# A nanobody against the DNA-binding domain of a methyltransferase

A protein surface that mixes charged side chains, exposed backbone and nonpolar groups poses a problem of chemical matching. A binder must cover the nonpolar parts while offering partners to any polar groups that it strips of water. Here that surface was formed by helices and loops of the methylated-DNA-[protein]-cysteine S-methyltransferase DNA binding domain-containing protein from Crenobacter cavernae.

Target sequence: MTLPNDFTARLAAQLAAVPEGRVVSYGQLSELAGRPRHARHVGQWLKHLPEASGLPWQRVVASDGTIPERGEGRADWQRMLLEEEGVPFKRDGRVDMTLARWIPEG

Starting nanobody (VHH), 125 residues: QVQLVESGGGVVQTGDSLMLSCTVSGHTSSIRPMGWFRQTPRKQREFVAAISRNGVSTIYGNSVKGRFTVSRDNAKNMVYLRMNSLKPEDTAVYFCAVVVRKEPSPNPILAFEYWGQGTQVTVSS

Predicted starting complex, target first:
Amino acid sequence: MTLPNDFTARLAAQLAAVPEGRVVSYGQLSELAGRPRHARHVGQWLKHLPEASGLPWQRVVASDGTIPERGEGRADWQRMLLEEEGVPFKRDGRVDMTLARWIPEG
Amino acid sequence: QVQLVESGGGVVQTGDSLMLSCTVSGHTSSIRPMGWFRQTPRKQREFVAAISRNGVSTIYGNSVKGRFTVSRDNAKNMVYLRMNSLKPEDTAVYFCAVVVRKEPSPNPILAFEYWGQGTQVTVSS
């Protein structure tokens, strides 16, 4: 299933705006891109991003801070990249969303 | 603008330990994760281990978990791979590599931008 071009363009624009050291949830990104409650489609879009996209894919996590296990060590890799950015983590391995969630200006 | 040189490879016996070192020079302030990969002639390059800039987080490939330990010394710009309980299937050319990009690929092999020449490790039966 192919997502609408205007939605995927808005997803890319919003994701590109997430600053280093901050994260958004799948649901938050779908809302920012104009389609609330499309978190699963955001996840599928992220999974199929081109290798050369340059988008900060690592900055998208679940709303509770969980980094979903996707196999092949990708969750551990994403966690390491976020730690490199200074993203705070809870003791249980989840991102501390209270501290790390991006709040767009306004 | 980053150069990497591996050392410590050689021929060892099954069950032995070996430590690889990698010296990183050039524009080292931009380095983020550092890591180790390995390759045999017939296979794609395999992820072995990675370590975060501050040394707190490490990742290991499943085939080496529990046997290999990655560490780094940022004062010396070095990364190490200690390999214990070596098996013949660990025979490979080992490469150190570094990430300098802010938005690296989800595929770790593609995320590492700068690579050393590699050092051969051969584990005899």
């Amino acid at each position: 299933m192919t997502l609408p071009n205007d939605f995927t363009a808005r997803l890319a624009a919003q994701l590109a705006a997430v600053p280093e050291g901050r994260v958004v949830s799948y649901g938050q990104l779908s809302e920012l891109a104009g389609r609330p409650r499309h978190a699963r489609h955001v996840g599928q879009w992220l999974k199929h991003l081109p290798e050369a996209s340059g988008l900060p894919w690592q900055r998208v996590v679940a709303s509770d801070g969980t980094i979903p296990e996707r196999g092949e060590g990708r969750a551990d890799w994403q966690r390491m990249l976020l730690e490199e950015e200074g993203v705070p983590f809870k003791r249980d391995g989840r991102v501390d969303m209270t501290l790390a969630r991006w709040i767009p200006e306004g | 603008q980053v150069q990497l040189v591996e050392s410590g490879g050689g021929v060892v016996q099954t069950g032995d330990s070996l430590m690889l070192s990698c010296t990183v020079s050039g524009h080292t302030s931009s380095i983020r994760p550092m890591g180790w990969f390995r390759q045999t002639p017939r296979k794609q390059r395999e992820f072995v281990a990675a370590i975060s800039r501050n040394g707190v987080s490490t990742i290991y490939g499943n085939s080496v978990k529990g046997r290999f330990t990655v560490s780094r010394d940022n004062a010396k710009n070095m990364v190490y791979l200690r390999m214990n309980s070596l098996k013949p299937e660990d025979t490979a050319v080992y490469f150190c590599a570094v990430v300098v990009r802010k938005e690296p690929s989800p595929n770790p092999i593609l995320a590492f931008e700068y690579w050393g020449q590699g050092t051969q490790v051969t584990v005899s039966s």

None of these binders was made or assayed, and all structures and binding effects are predictions. Residues are numbered sequentially along each chain, without an antibody numbering scheme. Every swap was in the binder, and each mutant was built on and compared with the template, meaning the best design up to that point.

## CDR3 and the target's loop

With E103→N, the modelled interface improved greatly. The CDR3 glutamate had rested against target L55 and P56 and formed a salt bridge with target R59. Asparagine kept the packing and traded the salt bridge for hydrogen bonds to target Q58 and the backbone of target G54, while binder P104 lost contact with target W77. A short, neutral amide probably suited this loop because it can donate hydrogen bonds as well as accept them, which a carboxylate cannot. The mutant became the template.

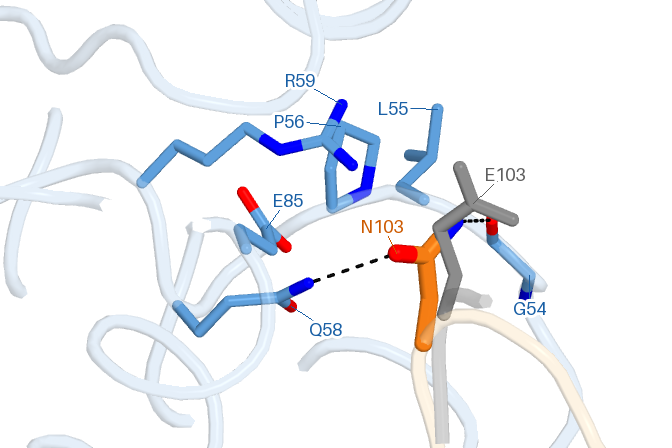
E103→N beside target G54, L55, P56, Q58 and R59, with the old side chain in gray, the new one in orange and target residues in blue. In every panel, a dashed line is a polar contact in that particular model; the text goes by what most predictions agree on, which may be fewer bonds.

P106→Q gave a better predicted binder and was also carried forward. Proline at this CDR3 position had lain against target W57. Glutamine preserved that contact and added hydrogen bonds to target R70 and the backbone of target L46, which suggests that its length brought a polar tip within reach of new partners.

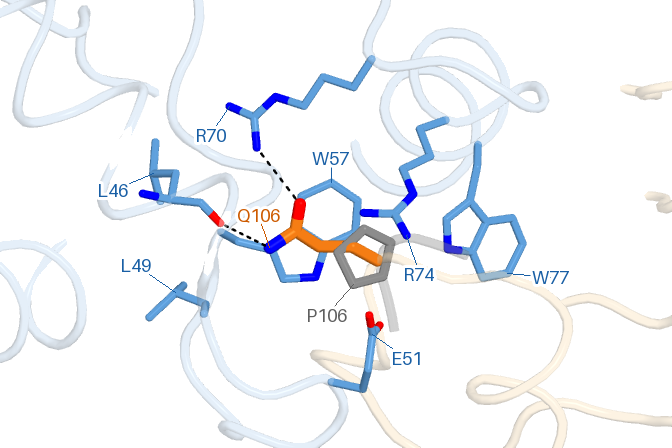
P106→Q among target L46, W57, R70 and R74.

## CDR2 and the helical face

R53→K scored level with the template and was not adopted. Both residues hydrogen-bonded to target E84 through the binder's CDR2 backbone, an interaction that needs no particular side chain.

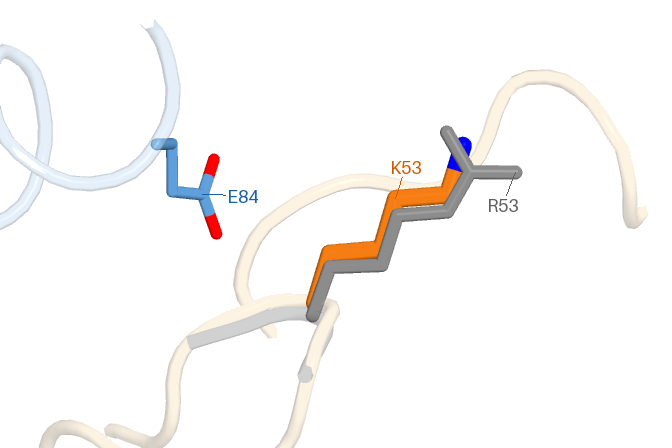
R53→K next to target E84.

The double mutant A50→H + I51→F scored below the template and was discarded. Histidine met target M80 as alanine had, and binder position 51 only grazed that methionine before and after. Binder R32 gained a salt bridge with target E20, but binder S52 lost its contact with target M80, and binder I59 its contact with target W77. The added bulk may have shifted CDR2, although neither swap could be blamed alone.

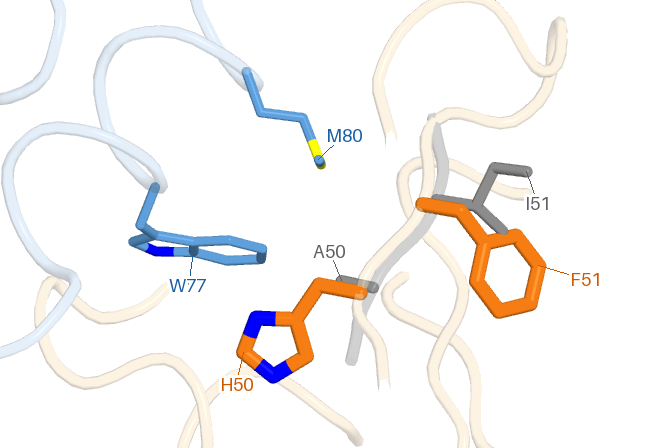
A50→H + I51→F near target W77 and M80.

R53→Q made no appreciable difference to predicted binding, so the template stood. The backbone hydrogen bond to target E84 survived again, and the tolerance of a neutral residue implied that the positive charge contributed little.

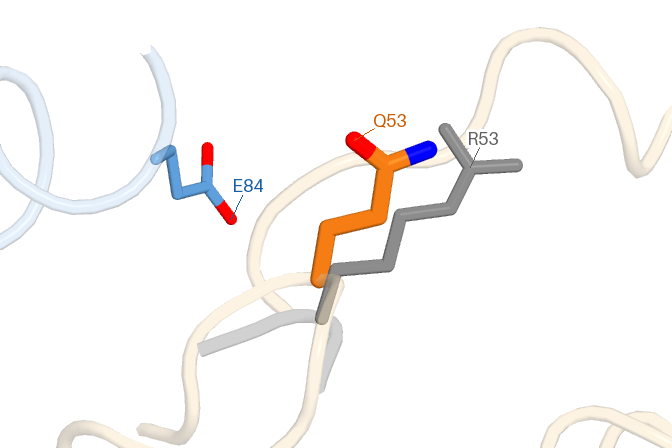
R53→Q alongside target E84.

S52→A scored about the same as the template and was not kept. Alanine sat against target M80 and E84 just as serine had, so the hydroxyl appeared dispensable.

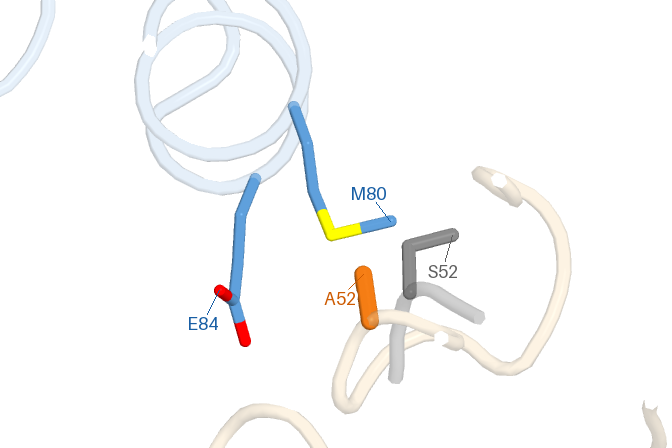
S52→A with target M80 and E84.

## Around target W77

With F112→L, the modelled interface deteriorated, and phenylalanine was retained. Its ring had packed from CDR3 against target W77, whereas leucine found no stable contact with the target. The smaller side chain probably fell short of the indole, and a salt bridge gained between binder R53 and target E84 did not compensate.

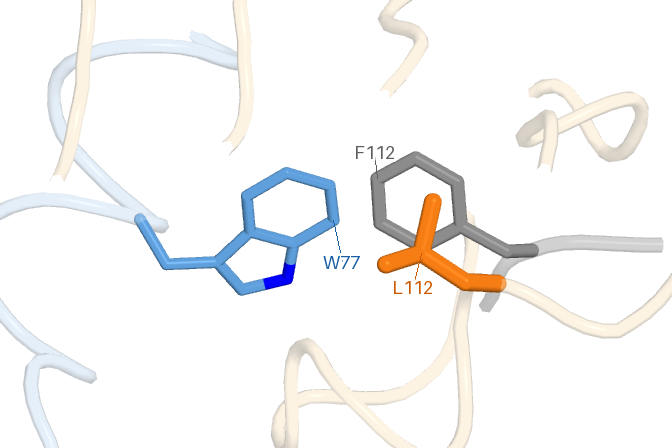
F112→L near target W77.

I59→F was neither a better nor a poorer predicted binder, and isoleucine stayed. Both side chains reached from CDR2 across target D76, W77 and M80. There seemed to be room for a ring, but it picked up no additional partner.

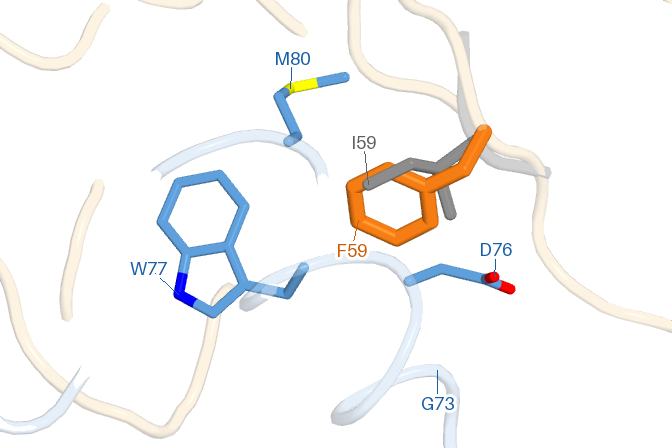
I59→F facing target D76, W77 and M80.

S105→P + P108→I, both in CDR3, scored above the template and replaced it. At binder position 105, a hydrogen bond to target E51 gave way to packing against the same residue, while the backbone hydrogen bond to target W77 persisted. Isoleucine at 108 lay against that tryptophan as proline had, although binder V99 and F112 lost touch with it. The F112 contact was thus not essential in every setting. The new proline may have stiffened the loop, or isoleucine may have fitted the indole better, but the two effects were not separated.

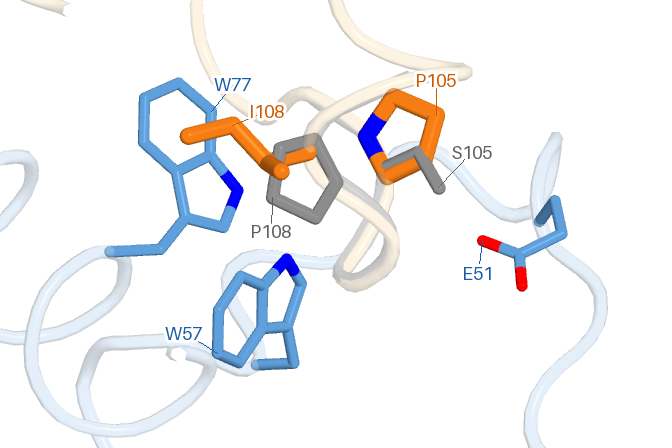
S105→P + P108→I with target E51, W57 and W77.

A111→W produced a far poorer predicted binder and was dropped. The CDR3 alanine had contacted only target W77, while tryptophan also reached target W57 and L81. The surroundings of target W77 were rearranged: binder F47, A50 and F112 came into contact with it, binder P33 and P104 lost contact, and the backbone hydrogen bond from binder P105 disappeared. The large ring probably won its new contacts by displacing a better-fitting arrangement.

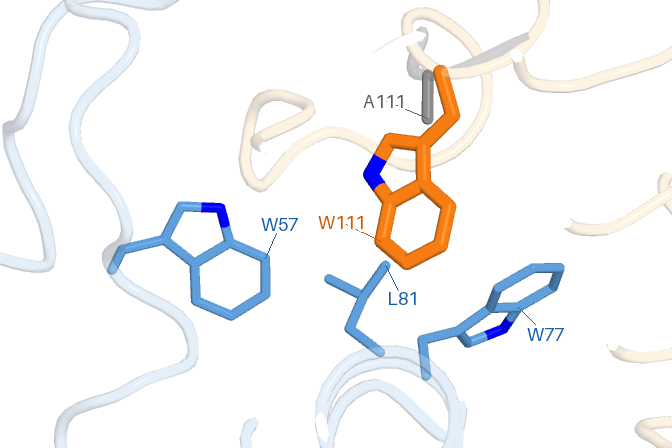
A111→W among target W57, W77 and L81.

R32→K + A111→V scored far below the template, which was retained. Beforehand, R32 in CDR1 had only brushed target E84, and binder A111 had rested on target W77. The mutant could not be placed reliably on the target, so there were no new contacts to interpret. Crowding by the branched valine would agree with the tryptophan result, but an effect of the lysine could not be excluded.

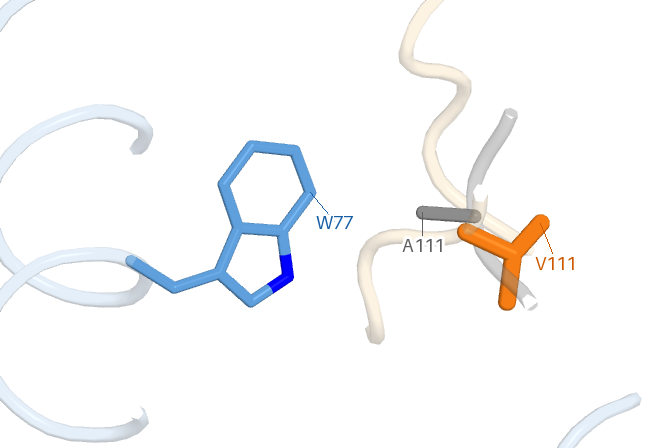
A111→V near target W77, with the mutant laid onto the earlier design's pose.

## The surface around target M80 and the adjoining loop

T58→I left predicted binding essentially unchanged and was not carried forward. Threonine and isoleucine alike made only glancing contact from CDR2 with target M80.

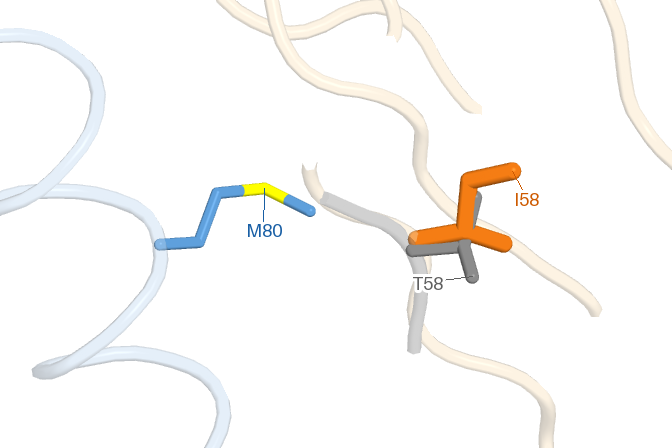
T58→I near target M80.

The modelled interface deteriorated sharply with I59→L + A111→T, and the pair was set aside. Leucine kept the contacts with target D76 and W77 but missed target M80, while binder S52 came away from target M80 and E84. Threonine still touched target W77. Either the altered branching at binder position 59 or the extra bulk at 111 could have loosened the fit against the helix.

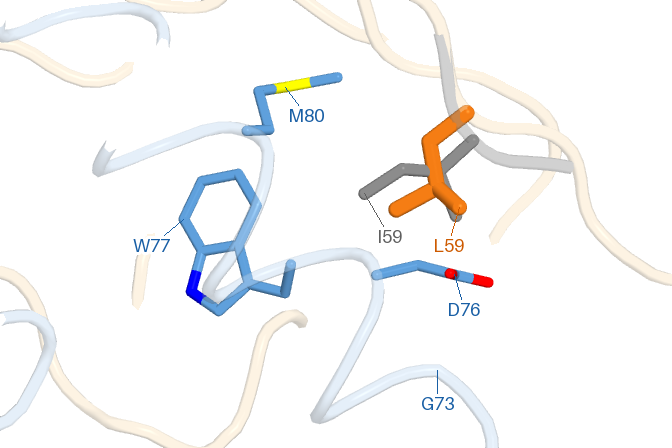
The I59→L swap with target D76, W77 and M80.

R53→K + I108→W was a poorer predicted binder and left the template in place. Lysine maintained the backbone hydrogen bond to target E84. Tryptophan stayed against target W77 and added a hydrogen bond to the backbone of target E72, but binder I59 lost its contact with target W77. Because R53→K alone had been neutral on an earlier template, the bulky tryptophan was the likelier cause.

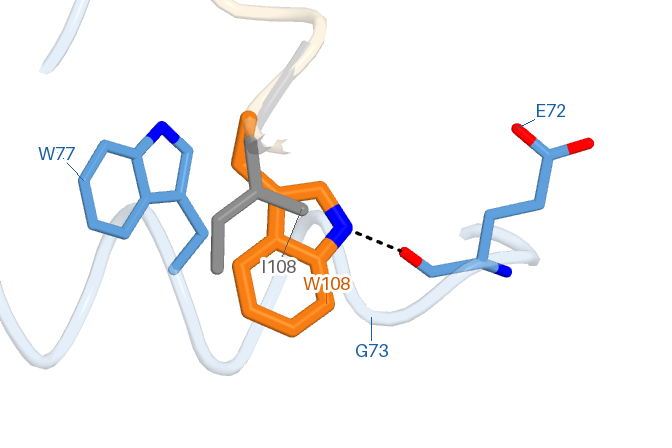
The I108→W swap beside target E72, G73 and W77.

S57→L + N103→S scored below the template and was rejected. In CDR2, leucine exchanged a hydrogen bond to target E83 for packing against target R79, M80 and E83. In CDR3, serine held on to target P56 and Q58 but lost target G54 and L55, including the hydrogen bond to the glycine backbone. Elsewhere, binder S52 lost contact with target E84, binder R53 formed a salt bridge with it, and binder K102 gained a salt bridge with target E20 and a backbone hydrogen bond to target Q58. These gains apparently did not offset the losses, though the cost could not be assigned to one swap.

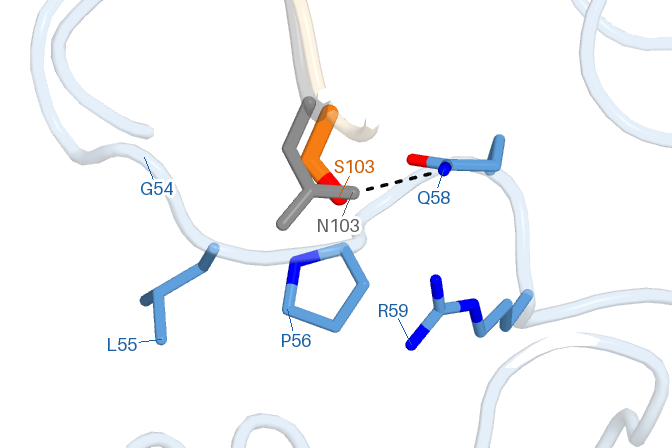
The N103→S swap against target G54, L55, P56 and Q58.

T58→F scored on a par with the template, and threonine remained. Even an aromatic ring merely skimmed target M80, as threonine had, suggesting that this side chain lay largely outside the interface.

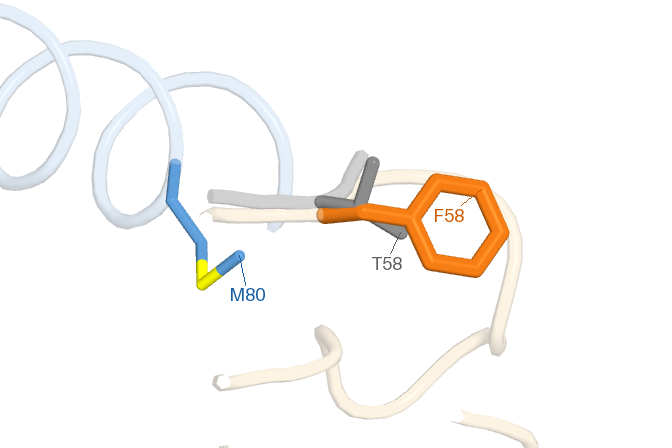
T58→F next to target M80.

## CDR3 near target R74 and W77

I108→Q gave a poorer predicted binder, so isoleucine was kept. Both side chains lay against target W77, and the contacts alone did not explain the difference. Plausibly, a polar amide paid more than a hydrocarbon to shed water beside the indole.

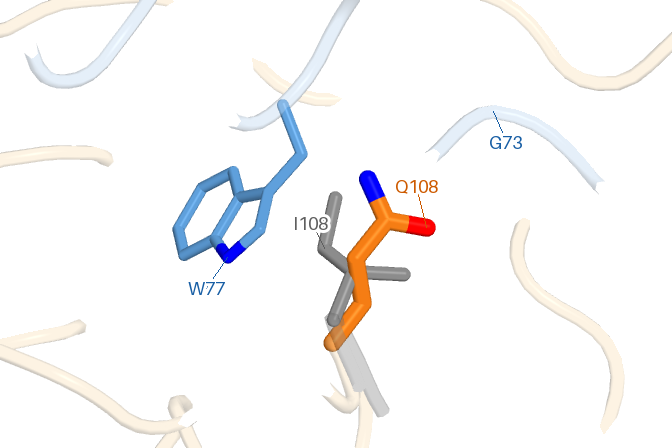
I108→Q with target G73 and W77.

With Q106→T + I108→E, the modelled interface deteriorated greatly, and neither swap was adopted. In the template, binder Q106 hydrogen-bonded to target R74 and the backbone of target L46. The shorter threonine touched target W57 and R74 but made neither bond. Glutamate remained against target W77, and binder F112 regained contact with that ring. The missing hydrogen bonds and a charge placed on a nonpolar surface may both have contributed.

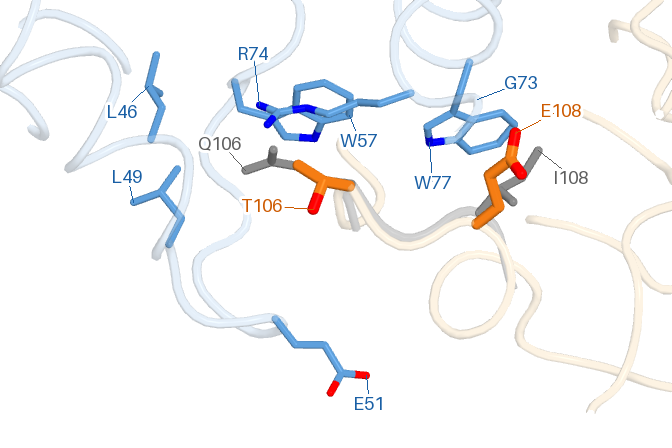
Q106→T + I108→E among target L46, W57, R74 and W77.

## The interface as a whole

The best design carried E103→N + S105→P + P106→Q + P108→I. It was a far better predicted binder than the starting nanobody, and its interface was modelled with confidence.

Final sequence: QVQLVESGGGVVQTGDSLMLSCTVSGHTSSIRPMGWFRQTPRKQREFVAAISRNGVSTIYGNSVKGRFTVSRDNAKNMVYLRMNSLKPEDTAVYFCAVVVRKNPPQNIILAFEYWGQGTQVTVSS

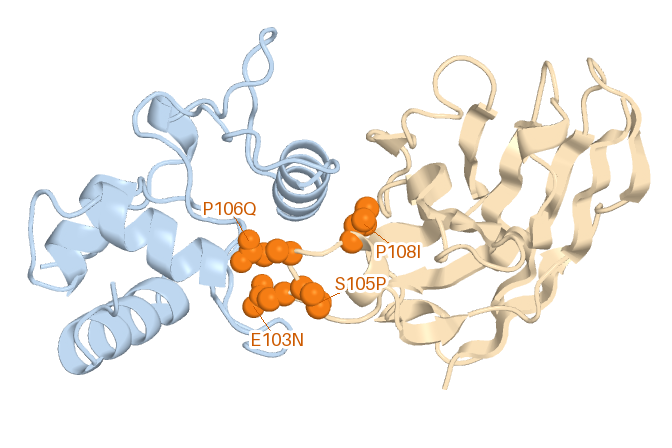
The whole final complex, with the target in pale blue, the binder in pale orange and the side chains that differ from the start as orange spheres.

The predictions favored a close, nonpolar enclosure of target W77, supplied by binder P33, I59, P104, I108 and A111, with a backbone hydrogen bond from binder P105. Position 108 did best with a medium-sized hydrocarbon, and mutants carrying glutamine, glutamate or tryptophan there scored lower. Position 111 appeared to need a small residue, since every mutant that enlarged it scored far below its template, although only tryptophan was tried alone.

Along the target's loop and near target L46, the predictions favored neutral amides able to reach exposed backbone: asparagine at binder position 103 and glutamine at 106. On the helical face, binder P33, S52 and I59 covered target M80, while binder S57 and the backbone of binder R53 hydrogen-bonded to target E83 and E84, respectively. Binder positions 52, 53 and 58 tolerated the single swaps tried, and 59 accepted phenylalanine. The changes to avoid, on these predictions, were crowding target W77, placing polar side chains against it and shortening the two amides, even when new contacts or salt bridges appeared in return.